Q: The target is a PqqD family protein from Phascolarctobacterium: MQYIKYSNIDISTYGDIYVVSIGNDADGLFSVSESAAILLRKLDEVKTYDELVREILLNYNIDESIARKDLNDFLKQMIDLKIIKQF

The starting binder is an antibody Fv: VH: EVQLVESGGGLVQPGGSLRLSCAASGFKISYFSMHWVRQAPGKGLEWVGALGVNGEKVYNSNLKSRFTISRDTSKNTVYLQMNSLRAEDTAVYYCARSKNFLVNNYFTYWGQGTLVTVSS VL: DIQMTQSPSSLSASVGDRVTITCRASESIFRWVSWYQQKPGKAPKLLIYNNNFLQSGVPSRFSGSGSGTDFTLTISSLQPEDFATYYCKQDLSLPGTFGQGTKVEIK

Backbone model:
């Protein structure tokens, strides 16, 4: 499976807060964690599931099983919100 | 297994100080936002403050002059320093962690709470 | 800070009833609301996040809806284990804020 962020998605930083913007939609603002913002910025380009897992494990000392579970939950949410497209 | 254990509650006189601890196991506190939430007897939940993944401290505006959140990553522990305590600060204090390291706004892990009683 | 106002503050209902709890934000929070259940002497438990996403292990009789300032938690067929206090919380920004709670009582 491959993933990419939709082109109308922007990530802005206001101090220590990361905000995802979805085009001009009034419902299109939400805050994310720093780790989520980093992953979403990597998704300016097409990434496989395993590339995303490797990115997490490279930058965080977290068990692979936890990283995969948390990534699955995150990807499901982002796809449902039309932030990430799955191929 | 993720666990959060609060301690340091007890009886304290008005104007006093108390430090609560939240010992975490099963994860590193530096990768998650950590929150304090309190509940006065018979009342609802009130968010006290948070320590963000990037170290940012954010407080309930009514409490920020008296309460300070800190952490010791070597002990995997979050602290709540409470000063100038008042009777209205009497509550069970919960420590909470965000859902996962990518989603920081929802609290799926809570401790059992520790009771703070502020009374003469 | 964004204020969250729940209604009703309490309600009485029977097993099998449809229960609806509302929450109003003082300004738009788009879809960024979560719902928690709390039983006496216990820590709160997450039910619903991001308006309408069901937390793992939560029965499908729970649902969330709304947008902007007005949000609703619905229990389609109340069960004995659902008698509890329910809280909404705005999740748009830190600091998060809870509603004052809605107590669901038997009958």
């Amino acid at each position: 499976m491959q993933y990419i962020k939709y082109s109308n998605i922007d990530i802005s930083t206001y101090g220590d807060i990361y905000v995802v913007s979805i085009g001009n939609d009034a419902d299109g603002l939400f805050s994310v964690s720093e780790s989520a913002a980093i992953l979403l910025r990597k998704l300016d380009e097409v990434k496989t599931y395993d590339e995303l897992v490797r990115e997490i494990l490279l930058n965080y000392n977290i068990d692979e099983s936890i990283a995969r579970k948390d990534l699955n939950d995150f990807l499901k949410q982002m796809i449902d919100l039309k932030i990430i497209k799955q191929f | 297994e993720v666990q959060l254990v609060e301690s340091g509650g007890g009886l304290v006189q008005p104007g006093g100080s108390l430090r609560l601890s939240c010992a975490a196991s099963g994860f590193k506190i530096s990768y998650f936002s950590m929150h304090w939430v309190r509940q006065a007897p018979g009342k609802g939940l009130e968010w006290v403050g948070a320590l963000g993944v990037n170290g940012e401290k954010v407080y309930n505006s009514n409490l920020k002059s008296r309460f300070t959140i800190s952490r010791d990553t070597s002990k995997n522990t979050v602290y709540l320093q409470m000063n100038s305590l008042r009777a209205e600060d009497t509550a069970v204090y919960y420590c909470a962690r965000s859902k996962n390291f990518l989603v920081n706004n929802y609290f799926t892990y809570w401790g059992q709470g520790t009771l703070v009683t502020v009374s003469s | 800070d964004i204020q969250m106002t729940q209604s009703p503050s309490s309600l009485s209902a029977s097993v099998g009833d449809r229960v609806t709890i509302t929450c109003r934000a003082s300004e738009s929070i788009f879809r960024w609301v979560s719902w928690y259940q709390q039983k006496p002497g216990k820590a709160p438990k997450l039910l619903i996040y991001n308006n309408n996403f069901l937390q793992s292990g939560v029965p499908s009789r729970f649902s969330g809806s709304g947008s902007g300032t007005d949000f609703t938690l619905t229990i389609s067929s109340l069960q004995p284990e659902d008698f509890a206090t329910y809280y909404c919380k705005q999740d748009l920004s830190l600091p998060g804020t809870f509603g004052q709670g809605t107590k669901v009582e038997i009958k």

How does it sit?

A: The structures and every change in binding are predictions, not measurements. Numbering is sequential along each chain; binder residues carry VH or VL, and all others are the target's.

In CDR-H3, VH F101 lies against S35, I56, Y60, I62 and D70, and VH L102 against S35, A36, L39 and F74. Both hydrogen-bond to S33 through their backbones. VL F30 and VL W32, in CDR-L1, cover the strand around L29. This design is our template until something outranks it.

Q: What does VH F101->W do?

A: It scores below the template. The phenylalanine sat among I56, Y60 and I62, whereas the tryptophan candidate cannot be placed reliably. The larger ring may not fit that hydrophobic patch.

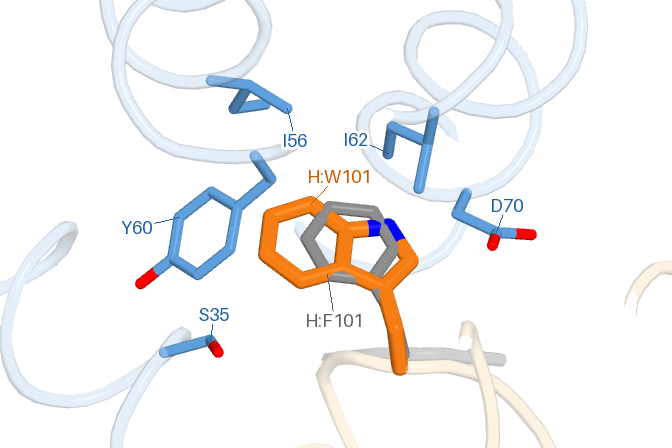
VH F101->W beside I56, Y60 and I62, with the old side chain gray, the new orange and target residues blue. Only one of the repeated predictions is pictured each time, with dashes for its possible hydrogen bonds; the text follows the consensus of the predictions, so the two can differ.

Q: And VH N54->Y / VL L92->Q?

A: That ranks worse. VH N54 only grazed E34, and VL L92 made a backbone hydrogen bond to S31. The new arrangement is uncertain, so contacts don't explain the drop.

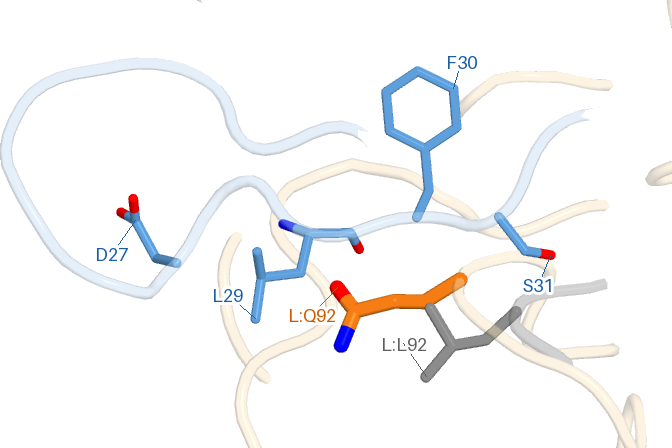
VL L92->Q near target L29, F30 and S31.

Q: How about VH L102->T / VL F30->W?

A: Computed binding goes down. VH L102 touched L39 and F74, and VL F30 touched A26, D27 and L29. No dependable structure emerges; threonine may be too short and polar, though either mutation could be responsible.

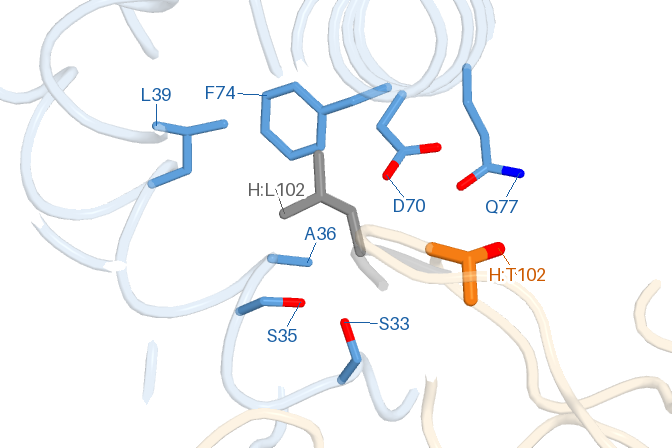
VH L102->T with target S35, L39 and F74.

Q: What comes of VH N100->S / VL W32->N?

A: It ranks better and becomes the template. VH S100 keeps the contact with D70. VL N32 gives up tryptophan's contacts with L29 and L81, stays against target F30, and hydrogen-bonds to the S31 backbone. The VL D91 backbone also gains a bond to S31. A small polar residue may suit this strand, but neither mutation is tested alone.

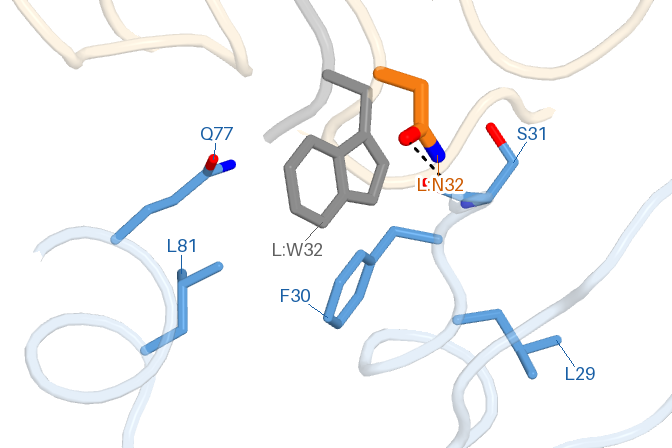
VL W32->N beside target L29, F30, S31 and L81.

Q: What about VH L102->R / VL R31->K?

A: This scores far below the template. VH L102 lay among L39, L71 and F74, and VL R31 against L81. The new contacts are unresolved, but burying a charge among hydrophobic residues is plausibly costly.

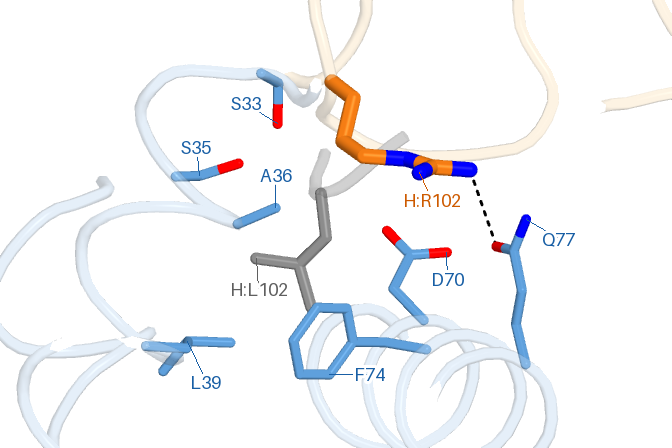
VH L102->R near target A36, L39 and F74.

Q: And VH N105->T / VH Y106->S?

A: By the model, it is far less likely to bind. VH N105 hydrogen-bonded to S31, while VH Y106 brushed Q77. Without a trustworthy structure, a lost bond or altered loop shape is only a guess.

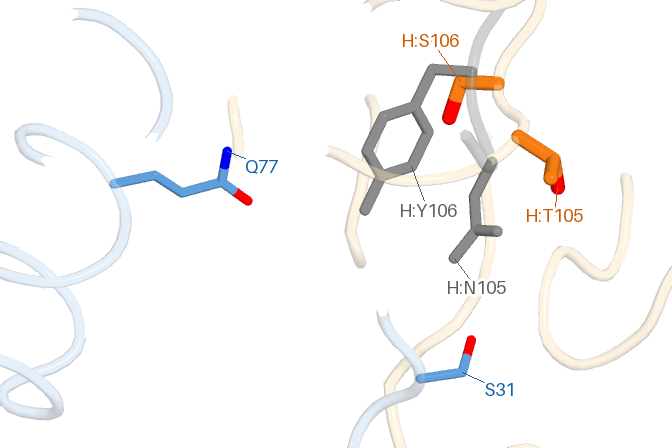
VH N105->T / VH Y106->S with target S31 and Q77.

Q: How does VH K28->Q / VL D91->F fare?

A: It ranks about the same, so the template stays. VH Q28 loses lysine's contact with N61, and VL F91 merely skims S31, where there was a backbone bond. Those interactions appear dispensable.

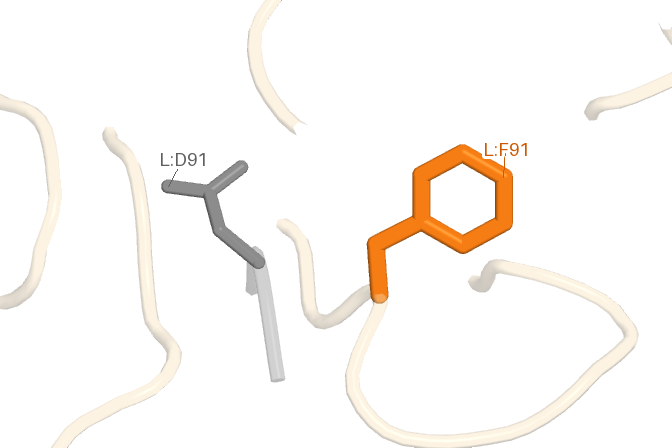
VL D91->F, with no target residue near enough to draw.

Q: What about VH F32->Y / VL V33->L?

A: Computed binding is essentially unchanged, and neither is kept. VH Y32 grazes D70, as phenylalanine did, and also I66. Neither residue at VL 33 steadily touches the target.

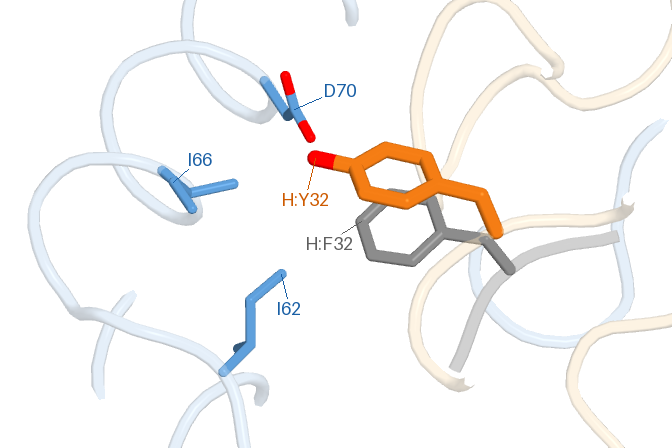
VH F32->Y near target I62, I66 and D70.

Q: And VH S100->G / VH Y106->P?

A: The candidate ranks worse. VH G100 hardly reaches D70, and VH P106 leaves Q77. VL N50 gains a hydrogen bond to Q77, but VH Y31 loses its bond to N61, and VH N105 and VL D91 lose theirs to S31. Flexible glycine and restrictive proline may reshape CDR-H3.

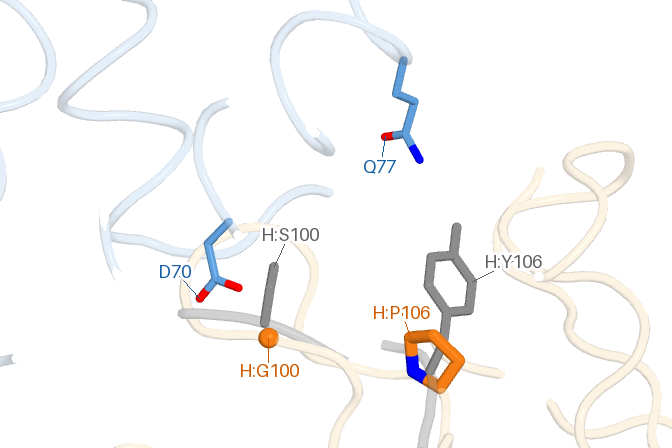
VH S100->G / VH Y106->P with target D70 and Q77.

Q: What does VH V103->M / VL L92->F do?

A: It scores above the template, and both mutations carry forward. VH M103 rests on D73, where valine only brushed S33, F74 and Q77. VL F92 keeps the backbone bond to S31 and adds packing against I17, V19 and S31. Together these may outweigh losses elsewhere, including the bond from VH Y31 to N61.

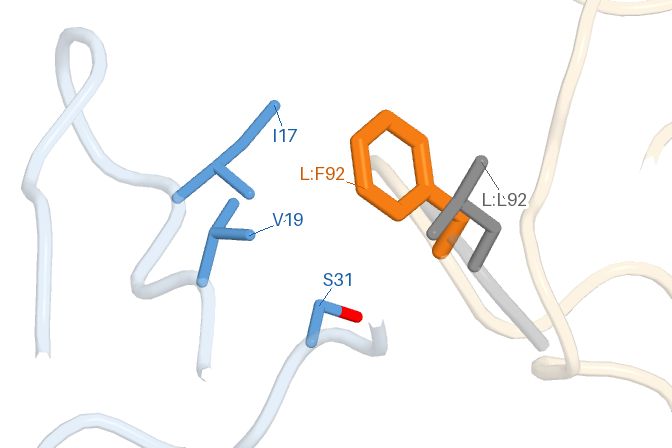
VL L92->F beside target I17, V19 and S31.

Q: How about VH L102->F / VL F53->L?

A: Computed binding falls sharply. VH F102 keeps leucine's neighbors and adds A36, I56, D70 and L71, but VL L53 retains Q77 while losing D80 and L81. VL N32 and VL F92 also lose hydrogen bonds to S31. The extra contacts may reflect crowding.

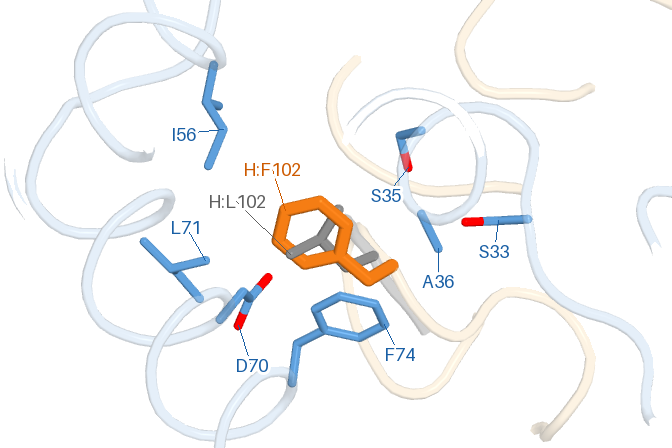
VH L102->F among target I56, D70, L71 and F74.

Q: And VH N54->D / VH S100->E?

A: It ranks far worse. VH N54 lightly touched Y60, and VH S100 sat against D70. The candidate has no reliable placement, though repulsion between glutamate and D70 is a reasonable suspicion.

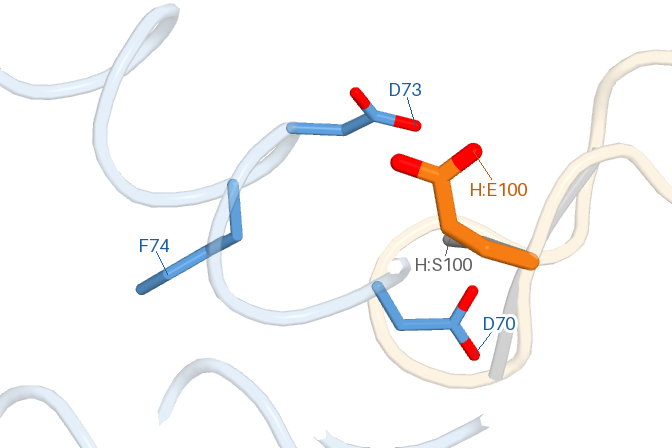
VH S100->E near target D70, D73 and F74.

Q: What comes of VL R31->W / VL F53->W?

A: That scores far below the template. VL W31 keeps target F30 and adds D27; VL W53 keeps Q77 and D80 but loses L81. These modest shifts don't explain so large a drop.

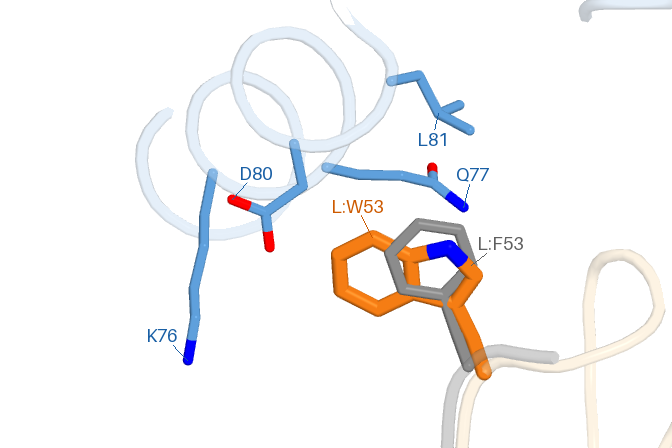
VL F53->W beside target Q77, D80 and L81.

Q: What about VH S100->F alone?

A: The model makes it far less likely to bind. The ring still touches D70, but VH Y31 loses D63, VH M103 moves from D73 to target F30, and VL F92 loses packing against S31. Bulk here seems to displace the wider interface.

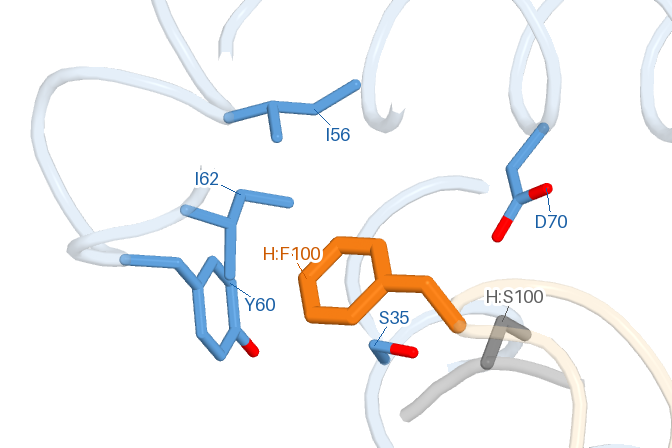
VH S100->F near target Y60, I62 and D70, with the old binder overlaid on the new pose.

Q: And VH L102->Y / VL R31->V?

A: It ranks far worse. VH Y102 reaches beyond leucine's contacts to I56, D70 and L71, and hydrogen-bonds to the A67 backbone. VL V31 loses target F30 and only grazes L81, while VL S93 loses I17. An oversized ring, the missing arginine or both could be responsible.

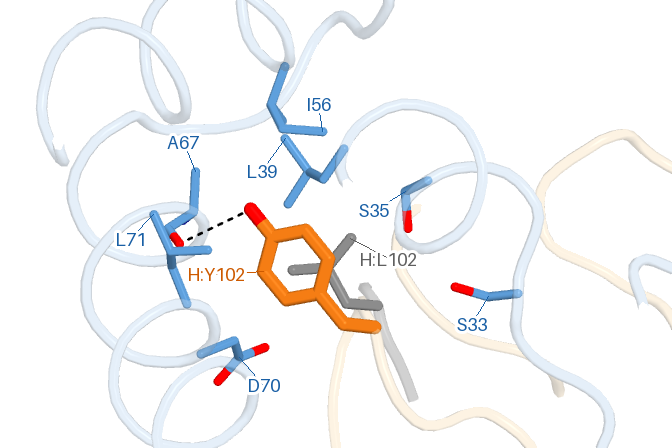
VH L102->Y among target I56, A67, D70 and L71.

Q: How does VH L102->F / VL F53->W fare?

A: Computed binding goes down steeply. VH F102 again extends to I56 and L71, and VL W53 trades D80 for target F30. VL F92 loses its hold on S31, as with the earlier VH F102 candidate, suggesting that this ring disturbs how VL sits.

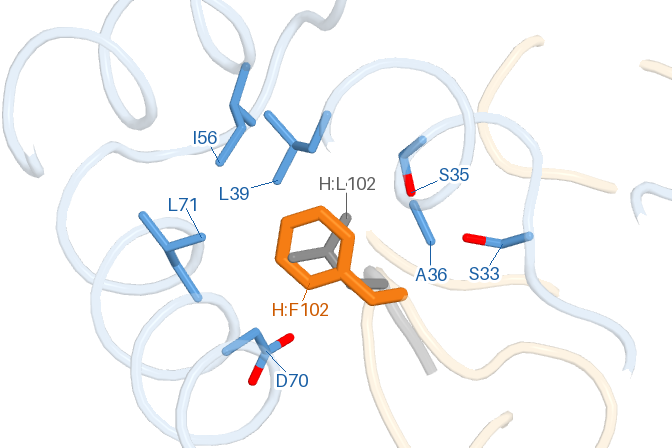
VH L102->F with target L39, I56, D70 and L71.

Q: What does VL F30->L do?

A: It scores far above the template and replaces it. Phenylalanine rested only on L29, whereas leucine lies along target G28, L29 and F30. This mutation alone accounts for the gain, perhaps because a smaller, branched side chain fits the strand more closely.

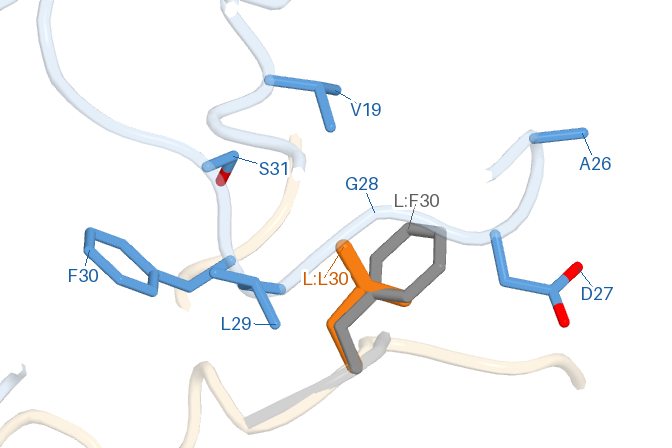
VL F30->L beside target G28, L29 and F30.

Q: Which design is best overall?

A: The one carrying VH N100->S / VH V103->M / VL F30->L / VL W32->N / VL L92->F. It ranks far better than the start, and its interface is predicted with confidence.

Its sequence is: VH: EVQLVESGGGLVQPGGSLRLSCAASGFKISYFSMHWVRQAPGKGLEWVGALGVNGEKVYNSNLKSRFTISRDTSKNTVYLQMNSLRAEDTAVYYCARSKSFLMNNYFTYWGQGTLVTVSS VL: DIQMTQSPSSLSASVGDRVTITCRASESILRNVSWYQQKPGKAPKLLIYNNNFLQSGVPSRFSGSGSGTDFTLTISSLQPEDFATYYCKQDFSLPGTFGQGTKVEIK

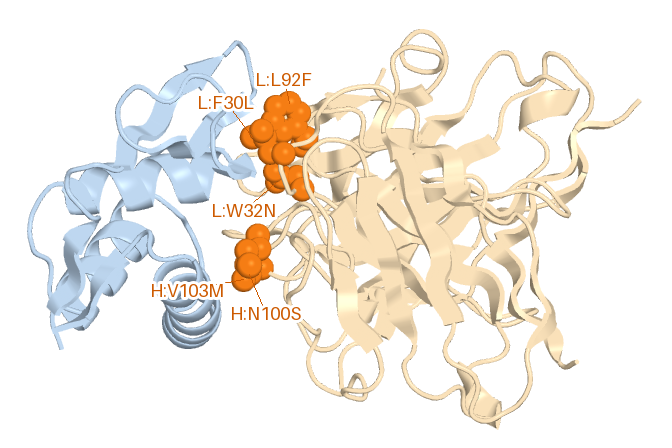
The whole final complex, with the target pale blue, the binder pale orange and side chains that differ from the start as orange spheres.

Q: So what does this target want from a binder?

A: The predictions favor a closely fitted hydrophobic CDR-H3: VH F101 against I56, Y60 and I62, VH L102 against L39 and F74, and VH M103 over D73 and F74, with small, neutral VH S100 beside D70.

Along the target's strands, they favor leucine at VL 30, a hydrogen-bonding asparagine at VL 32 facing S31, and phenylalanine at VL 92 against I17. VL R31 on target F30 and VL F53 on Q77, D80 and L81 support the interface. Among the gains, only VL F30->L is isolated; the others come in pairs.

They disfavor tryptophan at VH 101 and bulk at VH 100. On evidence from paired mutations, they also disfavor glutamate or glycine at VH 100, polar, charged or aromatic replacements for VH L102, and the substitutions tried at VH N105, VH Y106, VL R31 and VL F53. A larger side chain can touch more of this target and still lower predicted binding, so its fit has to be judged across both chains.